# Nanobody designs against a Halobacillus 2'-5' RNA ligase family protein

Target, a 2'-5' RNA ligase family protein from Halobacillus: MSRTVGVATLLSGEEKLEVLTYWNMFEIDFNSTGVQSFDSPNFGYQGGTCEDAASLKKDLEQLWAAHPSFEVNVDGFGYFEEPSPVVYLKIEKNERLAALHKDVHQLLEQHCENLFALYAPDQWVPHITLAMGDISPEDIQIFKKEYHNHAPAFTQKVDHLALVEFKKDGRVELL

Starting nanobody (numbered sequentially, not by an antibody scheme): QVQLQESGGGLVQPGGSLRLSCAASGTFRPFNGLGWYRQAPGKERELVASILGDGSTNYAESVEGRFTISRDNVKNTLYLQMNSLKPEDTAMYYCRDFLTRSWGQGTQVTVSS

Structure prediction before any mutation:
Amino acid sequence: MSRTVGVATLLSGEEKLEVLTYWNMFEIDFNSTGVQSFDSPNFGYQGGTCEDAASLKKDLEQLWAAHPSFEVNVDGFGYFEEPSPVVYLKIEKNERLAALHKDVHQLLEQHCENLFALYAPDQWVPHITLAMGDISPEDIQIFKKEYHNHAPAFTQKVDHLALVEFKKDGRVELL
Amino acid sequence: QVQLQESGGGLVQPGGSLRLSCAASGTFRPFNGLGWYRQAPGKERELVASILGDGSTNYAESVEGRFTISRDNVKNTLYLQMNSLKPEDTAMYYCRDFLTRSWGQGTQVTVSS
């Protein structure tokens, strides 16, 4: 049975709490909860449709075992307009992150079909989503006006890869 | 610019209680995410408890069941109720606003017999 899966790094510690604070602010002030389909803050590397998620998970664990942990810089707000409005935190793409992303993409090409086009190496914008799915362009303009001088900046550790499944009911489940 | 001021620290015997307060001012919006941290001598600062805008709370394992974080949005004040205090709870306690990354000046808690 085919499953839609994704590969991500989950945030932890103080950085997770900072992002969760923004998730809560978007809910309270903008009635936006689309990002909460995920259990916790994260950033994604790639996804696709997979027939054998157990085999993919095994190979993903082997791939990660060959990578030393590293850090990435998260700095400032970014915005996607298409296919729908998104507010996010920008991740600076360093050499180690780019190499890891390329390896994850290649592994998913071997295991999956219908890979997410915007996560291909030449399209990928690494990011941590703050609001999606139910935020309007008008709300984004209000957010920009209020928050343009308050953008977070922090260092995020990359110390694991997680496999998730995008369920038909909209939930995202850790595998 | 958020300004945070802790109070309520002091000397207490093991098994005793203290209530810490953190008054917040200057925030461009009230309380979306706040936490209490502590730093014992020679140790790194650690998160003790947090409360988010939706009221959800989280606690370090070492204090769960003994400490309670809460807030009063009318007074713009964060609280930490500390019960069943142990010598290991001795530390400088700080509050933090996660949105602005602001810290308070700290208040000393000393648990000693």
């Amino acid at each position: 049975m085919s499953r839609t899966v994704g590969v991500a790094t989950l945030l932890s510690g103080e950085e997770k709490l900072e992002v969760l604070t923004y998730w809560n602010m978007f809910e309270i002030d903008f009635n936006s909860t689309g990002v909460q389909s995920f259990d916790s803050p994260n950033f994604g590397y790639q996804g696709g449709t997979c027939e054998d998620a157990a085999s993919l998970k095994k190979d993903l664990e082997q791939l990660w075992a060959a990578h030393p942990s590293f850090e990435v810089n998260v700095d400032g707000f970014g915005y996607f307009e298409e296919p729908s409005p998104v507010v996010y935190l920008k991740i600076e793409k360093n050499e180690r992150l780019a190499a890891l992303h390329k390896d994850v993409h290649q592994l998913l090409e071997q295991h999956c079909e219908n890979l997410f086009a915007l996560y291909a190496p030449d399209q990928w914008v690494p990011h941590i989503t703050l609001a999606m799915g139910d935020i309007s362009p008008e709300d984004i303009q209000i957010f920009k006006k209020e928050y343009h001088n308050h953008a977070p900046a922090f260092t995020q550790k990359v110390d694991h890869l997680a496999l998730v499944e995008f369920k038909k009911d909209g939930r995202v489940e850790l595998l | 610019q958020v300004q945070l001021q802790e109070s309520g620290g002091g000397l207490v015997q093991p098994g005793g209680s203290l209530r810490l307060s953190c008054a917040a001012s200057g925030t461009f919006r009230p309380f979306n995410g706040l936490g209490w941290y502590r730093q014992a001598p020679g140790k790194e600062r650690e998160l003790v408890a947090s409360i988010l805008g939706d009221g959800s709370t989280n606690y370090a394992e070492s204090v769960e069941g003994r400490f309670t974080i809460s807030r009063d949005n009318v007074k713009n004040t964060l609280y930490l109720q500390m019960n069943s205090l142990k010598p290991e709870d001795t530390a400088m306690y700080y509050c933090r606003d996660f949105l602005t990354r602001s810290w308070g000046q700290g208040t000393q808690v000393t648990v000693s017999s």

All structures and binding outcomes below were predicted by computation, and none was measured in an assay.

## Design 1: G55D

G55D, in the nanobody's CDR2, was predicted to strengthen binding relative to the starting sequence. Neither glycine nor aspartate kept a steady contact with the target, so the contacts did not explain the gain. This design became the parent sequence.

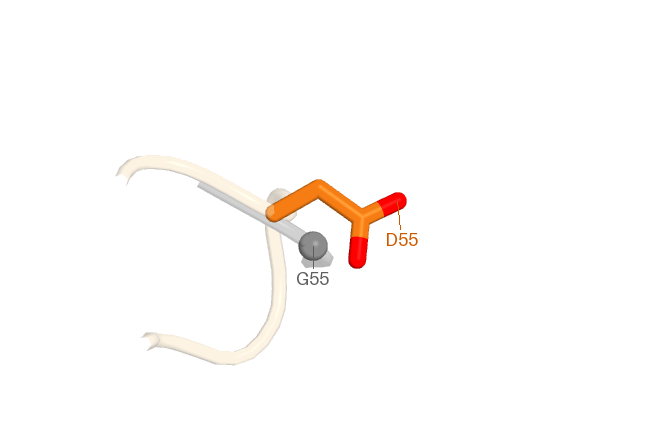
G55D, with no target residue near enough to draw; close-ups show the old side chain in gray, the new one in orange and target residues in blue. Each close-up shows one of several predicted models, with close polar atoms joined by dashes; the description keeps to bonds found in a majority of the models.

## Design 2: G33R

G33R, in CDR1, was predicted to be severely damaging and was discarded. Gly33 had only grazed the target's helical Thr21, and with arginine the complex could not be modelled with confidence. A long, charged side chain probably lacked room so close to the helix.

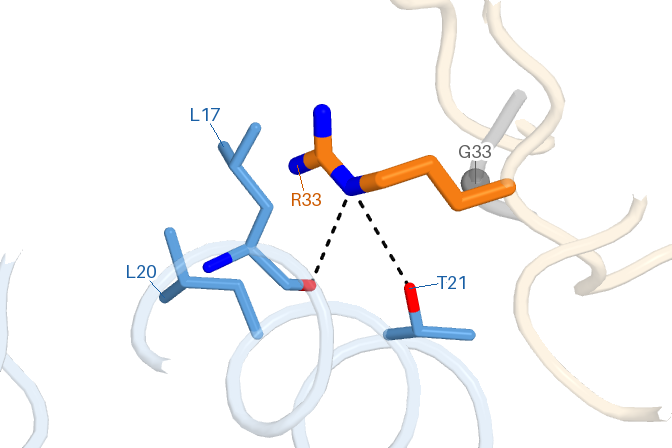
G33R with target Leu17, Leu20 and Thr21.

## Design 3: D54S

The CDR2 mutation D54S was predicted to weaken binding, and Asp54 was kept. The parent sequence had a backbone hydrogen bond between this residue and target Asn24. Serine could in principle make the same bond, but no reliable binding arrangement emerged, leaving the cause unclear.

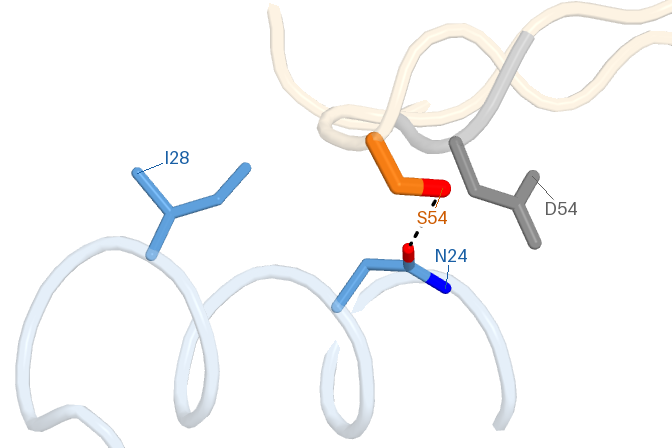
D54S with target Asn24 and Ile28.

## Design 4: L99F

In CDR3, L99F was predicted to weaken binding sharply and was dropped. Leu99 had rested against target Thr21 and Tyr22, whereas the phenylalanine design could not be placed confidently on the target. Both residues are hydrophobic, so the larger, rigid ring may have been the wrong shape for this site.

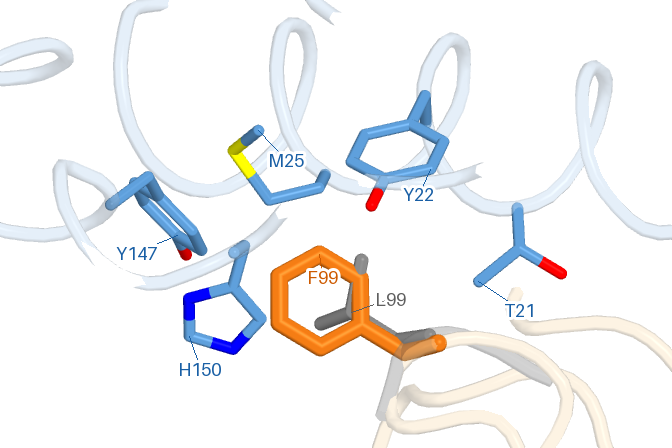
L99F with target Thr21, Tyr22, Met25, Tyr147 and His150.

## Design 5: N32Y

N32Y, in CDR1, was predicted to strengthen binding greatly. Asn32 had packed only against target Met25. Tyrosine kept that contact, extended to Ile28 and Asp29, and hydrogen-bonded to Asp29. Covering the nonpolar methionine and isoleucine with an aromatic ring plausibly outweighed the loss of the backbone bond between nanobody Asp54 and target Asn24. N32Y joined G55D in the parent sequence.

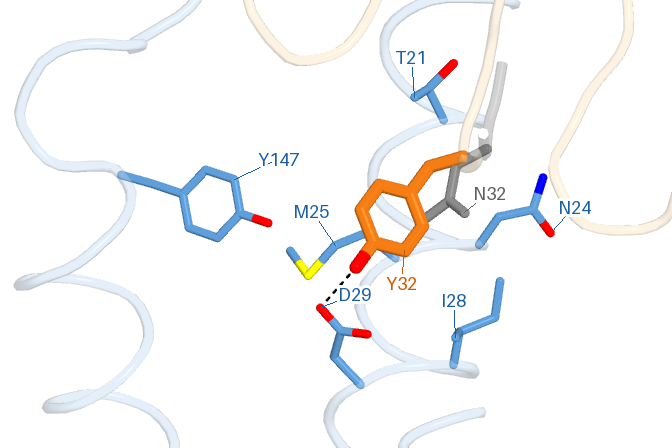
N32Y with target Thr21, Asn24, Met25, Ile28, Asp29 and Tyr147.

## Design 6: N58D

N58D was predicted to be tolerated, with essentially no change in binding. This CDR2 position had no lasting target contact as either residue, consistent with the added charge mattering little. Nanobody Pro30 picked up packing against target Ile28 without evident benefit, and the parent sequence stayed as it was.

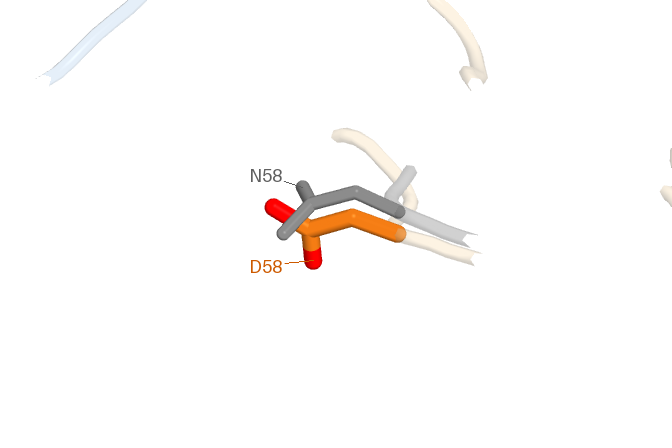
N58D, with no target residue near enough to draw.

## Design 7: Y32A

Y32A was predicted to be damaging, so tyrosine stayed. Alanine merely brushed target Thr21, giving up the packing on Met25, Ile28 and Asp29 and the hydrogen bond to Asp29. Nanobody Leu99 also lost contact with target Tyr147. Elsewhere, nanobody Phe28 reached target His150, and nanobody Asp54 regained its packing and backbone bond with target Asn24. These gains apparently could not make up for uncovering the surface around Met25.

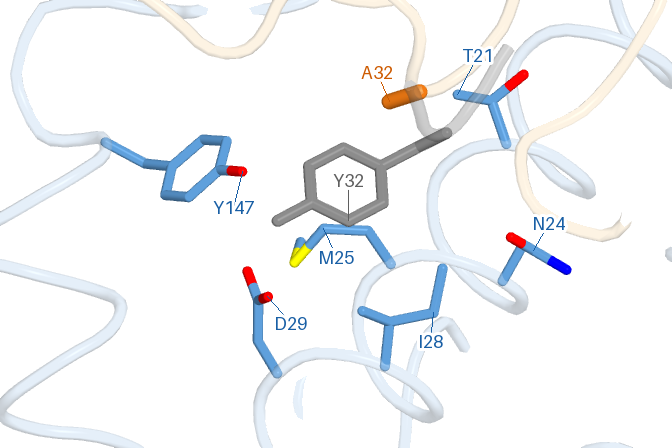
Y32A with target Thr21, Asn24, Met25, Ile28, Asp29 and Tyr147.

## Design 8: T100F

Predicted binding was about the same with T100F, in CDR3, and it was not adopted. Thr100 had made no steady target contact. Phenylalanine leaned on target His150, and nanobody Pro30 met target Ile28. His150 lies in a loop, and a ring there may have remained too exposed to contribute much.

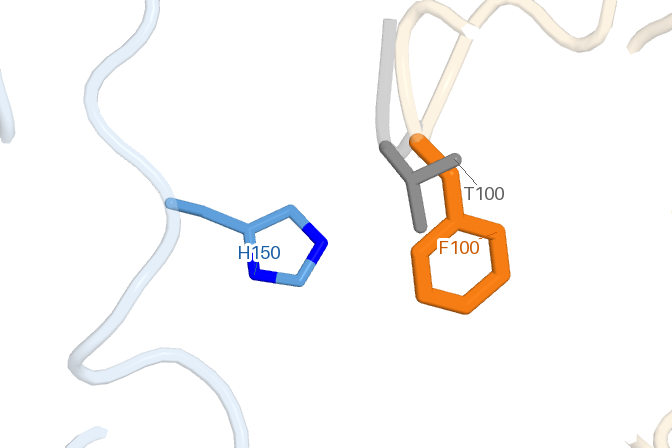
T100F with target His150.

## Design 9: T100S

T100S was also predicted to be neutral and was left out. Like threonine, serine did not engage the target, although target Asn24 gained packing from nanobody Tyr32 and a backbone hydrogen bond with nanobody Asp54. With both larger and smaller residues tolerated, position 100 appeared peripheral to the interface.

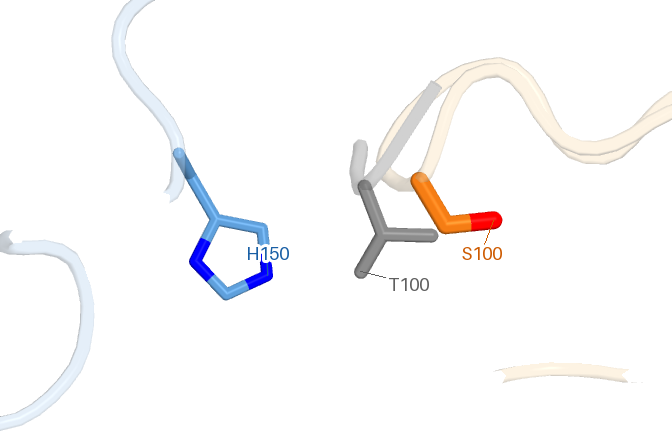
T100S with target His150.

## Design 10: D54Y

D54Y was predicted to leave binding roughly unchanged and was not carried forward. In this parent sequence Asp54 only skimmed target Asn24, and tyrosine found no steady partner. Nanobody Tyr32, Leu52 and Arg101 gained packing on target Asn24, Leu17 and Glu18, respectively. Aspartate thus seemed dispensable here. The earlier serine result came from a parent sequence without Tyr32, which may account for the difference.

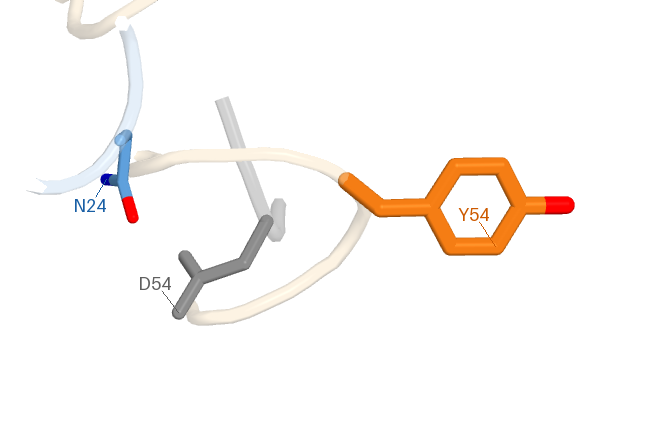
D54Y with target Asn24.

## Design 11: P30S

In CDR1, P30S was predicted to be advantageous. Neither residue held a steady contact with the target, so no direct interaction accounted for the result. Removing proline's backbone constraint may have let the loop settle more favorably. P30S was added to the parent sequence alongside N32Y and G55D.

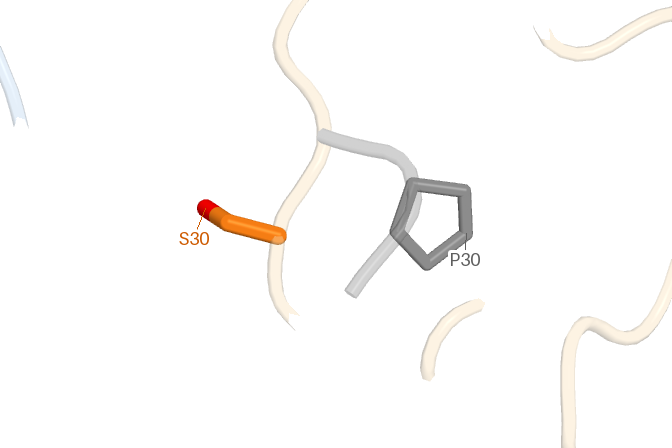
P30S, with the old nanobody laid onto the new pose and no target residue near enough to draw.

## Design 12: S50T

The CDR2 mutation S50T was predicted to be tolerated, without improving binding. Serine and threonine both packed against target Leu17, so the extra methyl group seemed to fit while adding little. Ser50 was retained.

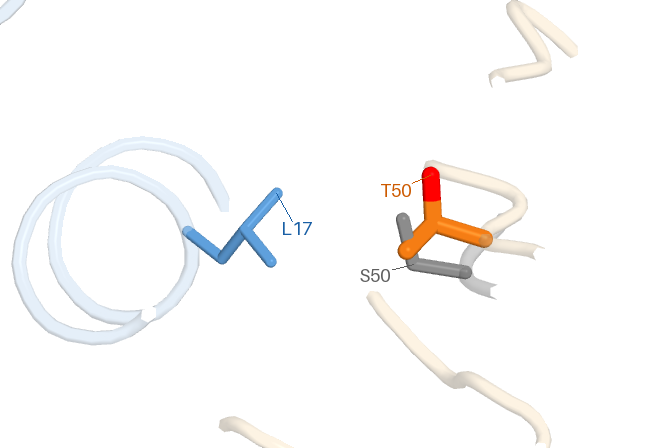
S50T with target Leu17.

## Design 13: F98P

F98P, in CDR3, was predicted to weaken binding and was set aside. Proline kept phenylalanine's contacts with target Leu17 and Thr21 and added Glu18, while nanobody framework Leu47 gained packing on target Glu14 and Leu17. However, nanobody Arg29 lost its salt bridge to target Glu146, nanobody Tyr37 its hydrogen bond to target Glu14, and nanobody Leu99 its packing on target Tyr147. Proline offers less nonpolar surface and restricts the backbone, and these scattered losses suggested a shift in how the nanobody sat.

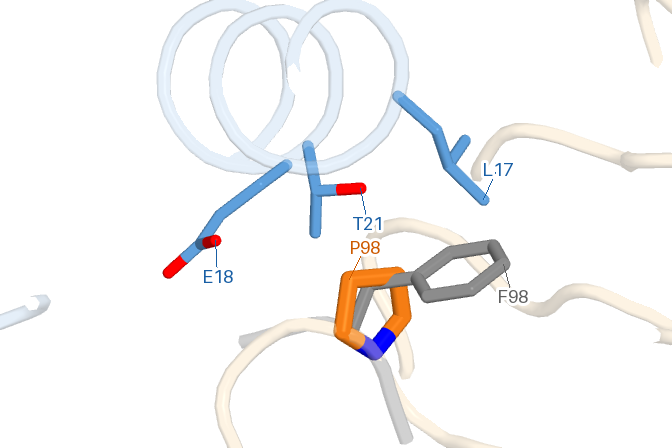
F98P with target Leu17, Glu18 and Thr21.

## Design 14: Y32R

Y32R was predicted to be damaging and did not replace the parent sequence. Arginine still packed on target Met25 and Ile28, and it exchanged the hydrogen bond to Asp29 for a salt bridge. Nanobody Arg29 gained packing on target Asp29 and nanobody Asp54 on target Asn24, but nanobody Leu99 lost target Tyr147. Taken with the asparagine and alanine results, this suggested that nonpolar bulk mattered more at position 32 than charge pairing.

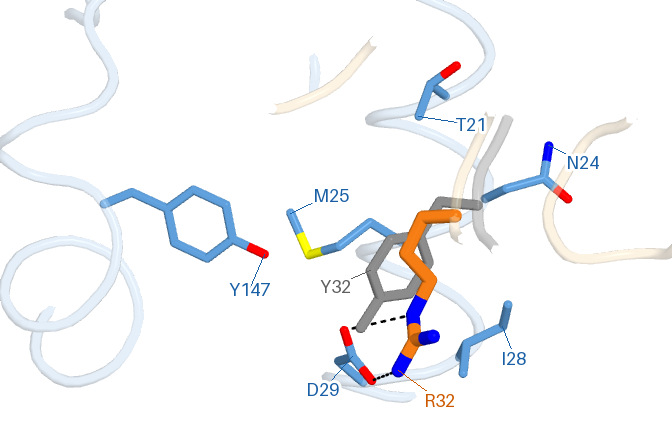
Y32R with target Thr21, Asn24, Met25, Ile28, Asp29 and Tyr147.

## Design 15: G33N

G33N was predicted to weaken binding greatly, and glycine was kept. Where glycine had scarcely met target Thr21, asparagine packed on it and hydrogen-bonded to Thr21, Asn24 and the Leu20 backbone. Meanwhile, nanobody Tyr32 lost packing on target Asp29, and nanobody Leu52 lost target Leu20. As with arginine, a side chain here probably obstructed close approach to the helix, a cost that new hydrogen bonds did not repay.

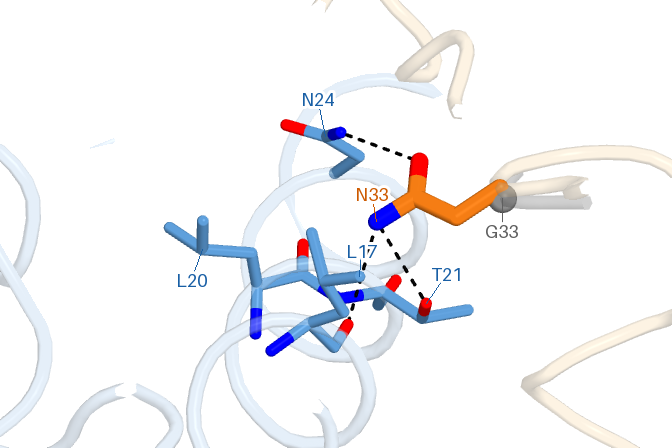
G33N with target Leu17, Leu20, Thr21 and Asn24.

## Design 16: R96S

In CDR3, R96S was predicted to be damaging and was not kept. Arg96 had formed salt bridges with target Glu14 and Glu18, neighbors on one face of a helix. Serine, short and uncharged, made no steady contact, and the hydrogen bond from nanobody Tyr37 to target Glu14 disappeared too. This acidic patch seemed to need a long, positively charged partner.

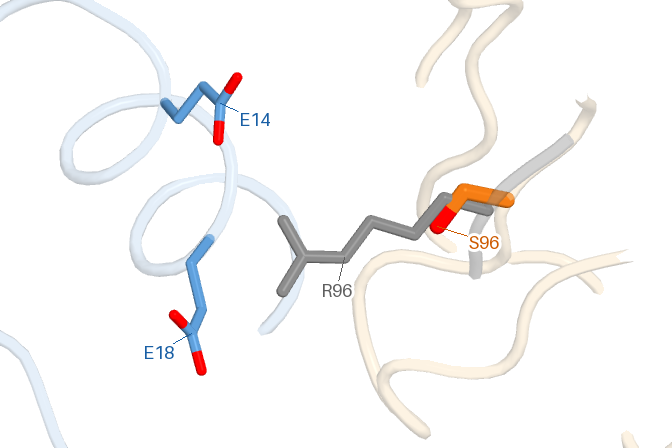
R96S with target Glu14 and Glu18.

## Design 17: L52Y

L52Y, in CDR2, was predicted to be strongly damaging, so the parent sequence stood. Leucine had packed against target Leu20. Tyrosine touched Thr21 and Asn24 as well, but nanobody Ser50 lost its contact with target Leu17. The bulkier ring may have propped this side of the nanobody away from the helix.

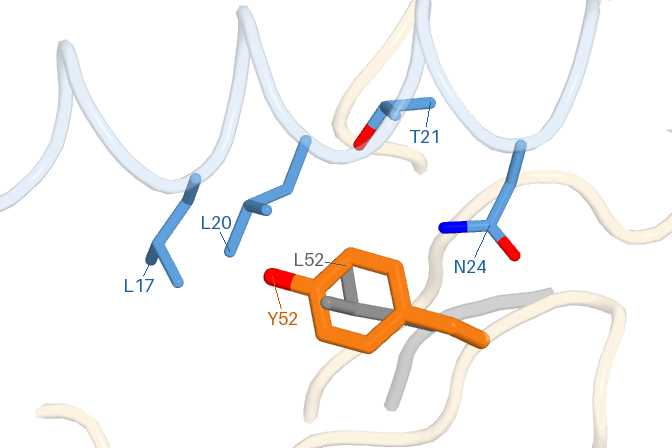
L52Y with target Leu17, Leu20, Thr21 and Asn24.

## Design 18: Y32I

Y32I was predicted to strengthen binding and was carried forward. Isoleucine kept the contact with target Met25 and packed on Thr21 and Asn24, giving up Ile28 and Asp29, hydrogen bond included. Nanobody Phe28 gained packing on target Tyr147 and His150, while nanobody Arg29 packed on target Asp29 and lost its salt bridge to Glu146. A compact, branched hydrophobic residue may have fitted the helix more closely than tyrosine while still covering Met25, which alanine had left bare.

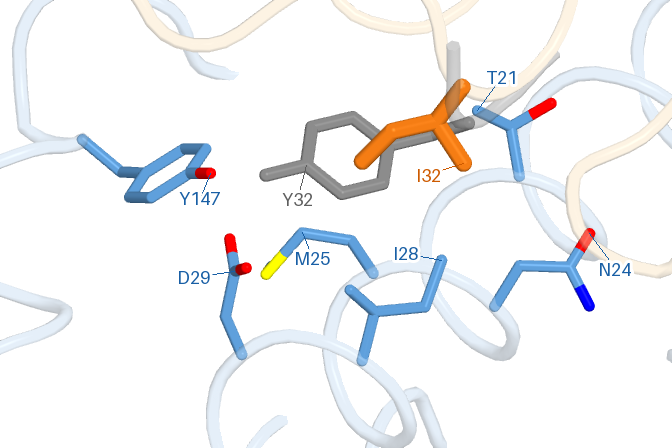
Y32I with target Thr21, Asn24, Met25, Ile28, Asp29 and Tyr147.

## The best design and what the target favors

The best design, P30S/N32I/G55D relative to the start, had a confidently modelled interface and was predicted to bind much more strongly than the starting nanobody.

Final sequence: QVQLQESGGGLVQPGGSLRLSCAASGTFRSFIGLGWYRQAPGKERELVASILGDDSTNYAESVEGRFTISRDNVKNTLYLQMNSLKPEDTAMYYCRDFLTRSWGQGTQVTVSS

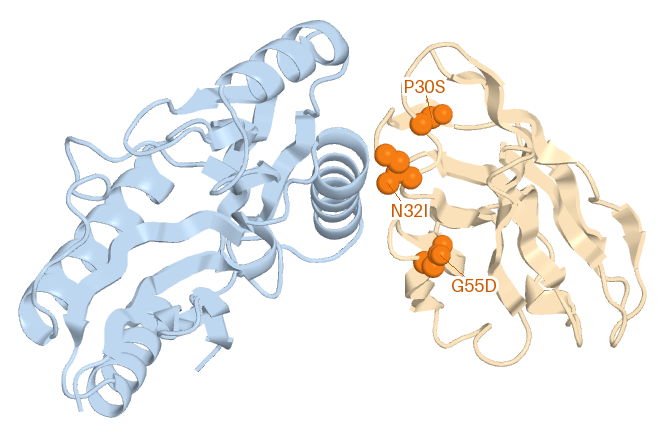
The whole final complex, with the target in pale blue, the nanobody in pale orange and the P30S/N32I/G55D side chains as orange spheres.

The predictions favored close nonpolar packing along the target helix bearing Leu17, Leu20, Thr21 and Met25. Nanobody position 32 did best with isoleucine, followed by tyrosine. Nanobody Leu52 covered target Leu17 and Leu20, Phe98 covered Leu17 and Thr21, and Leu99 lay against Thr21, Tyr22, Met25 and Tyr147. Between these packing residues and the helix, position 33 was best left as glycine.

Around this core, the models paired acidic target residues with nanobody arginines: Glu14 with Arg96, Glu18 with Arg101 and Asp29 with Arg29. Of these, only Arg96 was mutated, and its loss was predicted to be damaging. Further contacts, untested by mutation, linked nanobody Tyr37 to target Glu14, Phe28 to Tyr147 and His150, Gly53 through a backbone bond to Asn24, and Arg101 to Pro152 and the Ala153 backbone. Nanobody Ser30 and Asp55 were favored without steady target contacts, while the mutations tried at positions 50, 58 and 100 made little difference.

The predictions argued against aromatic replacements for nanobody Leu52 or Leu99, arginine or asparagine at 33, proline at 98, and tiny or strongly polar residues at 32. Overall, they favored snugly fitting hydrophobic side chains flanked by arginines, and did not reward extra contacts that came at the expense of that fit.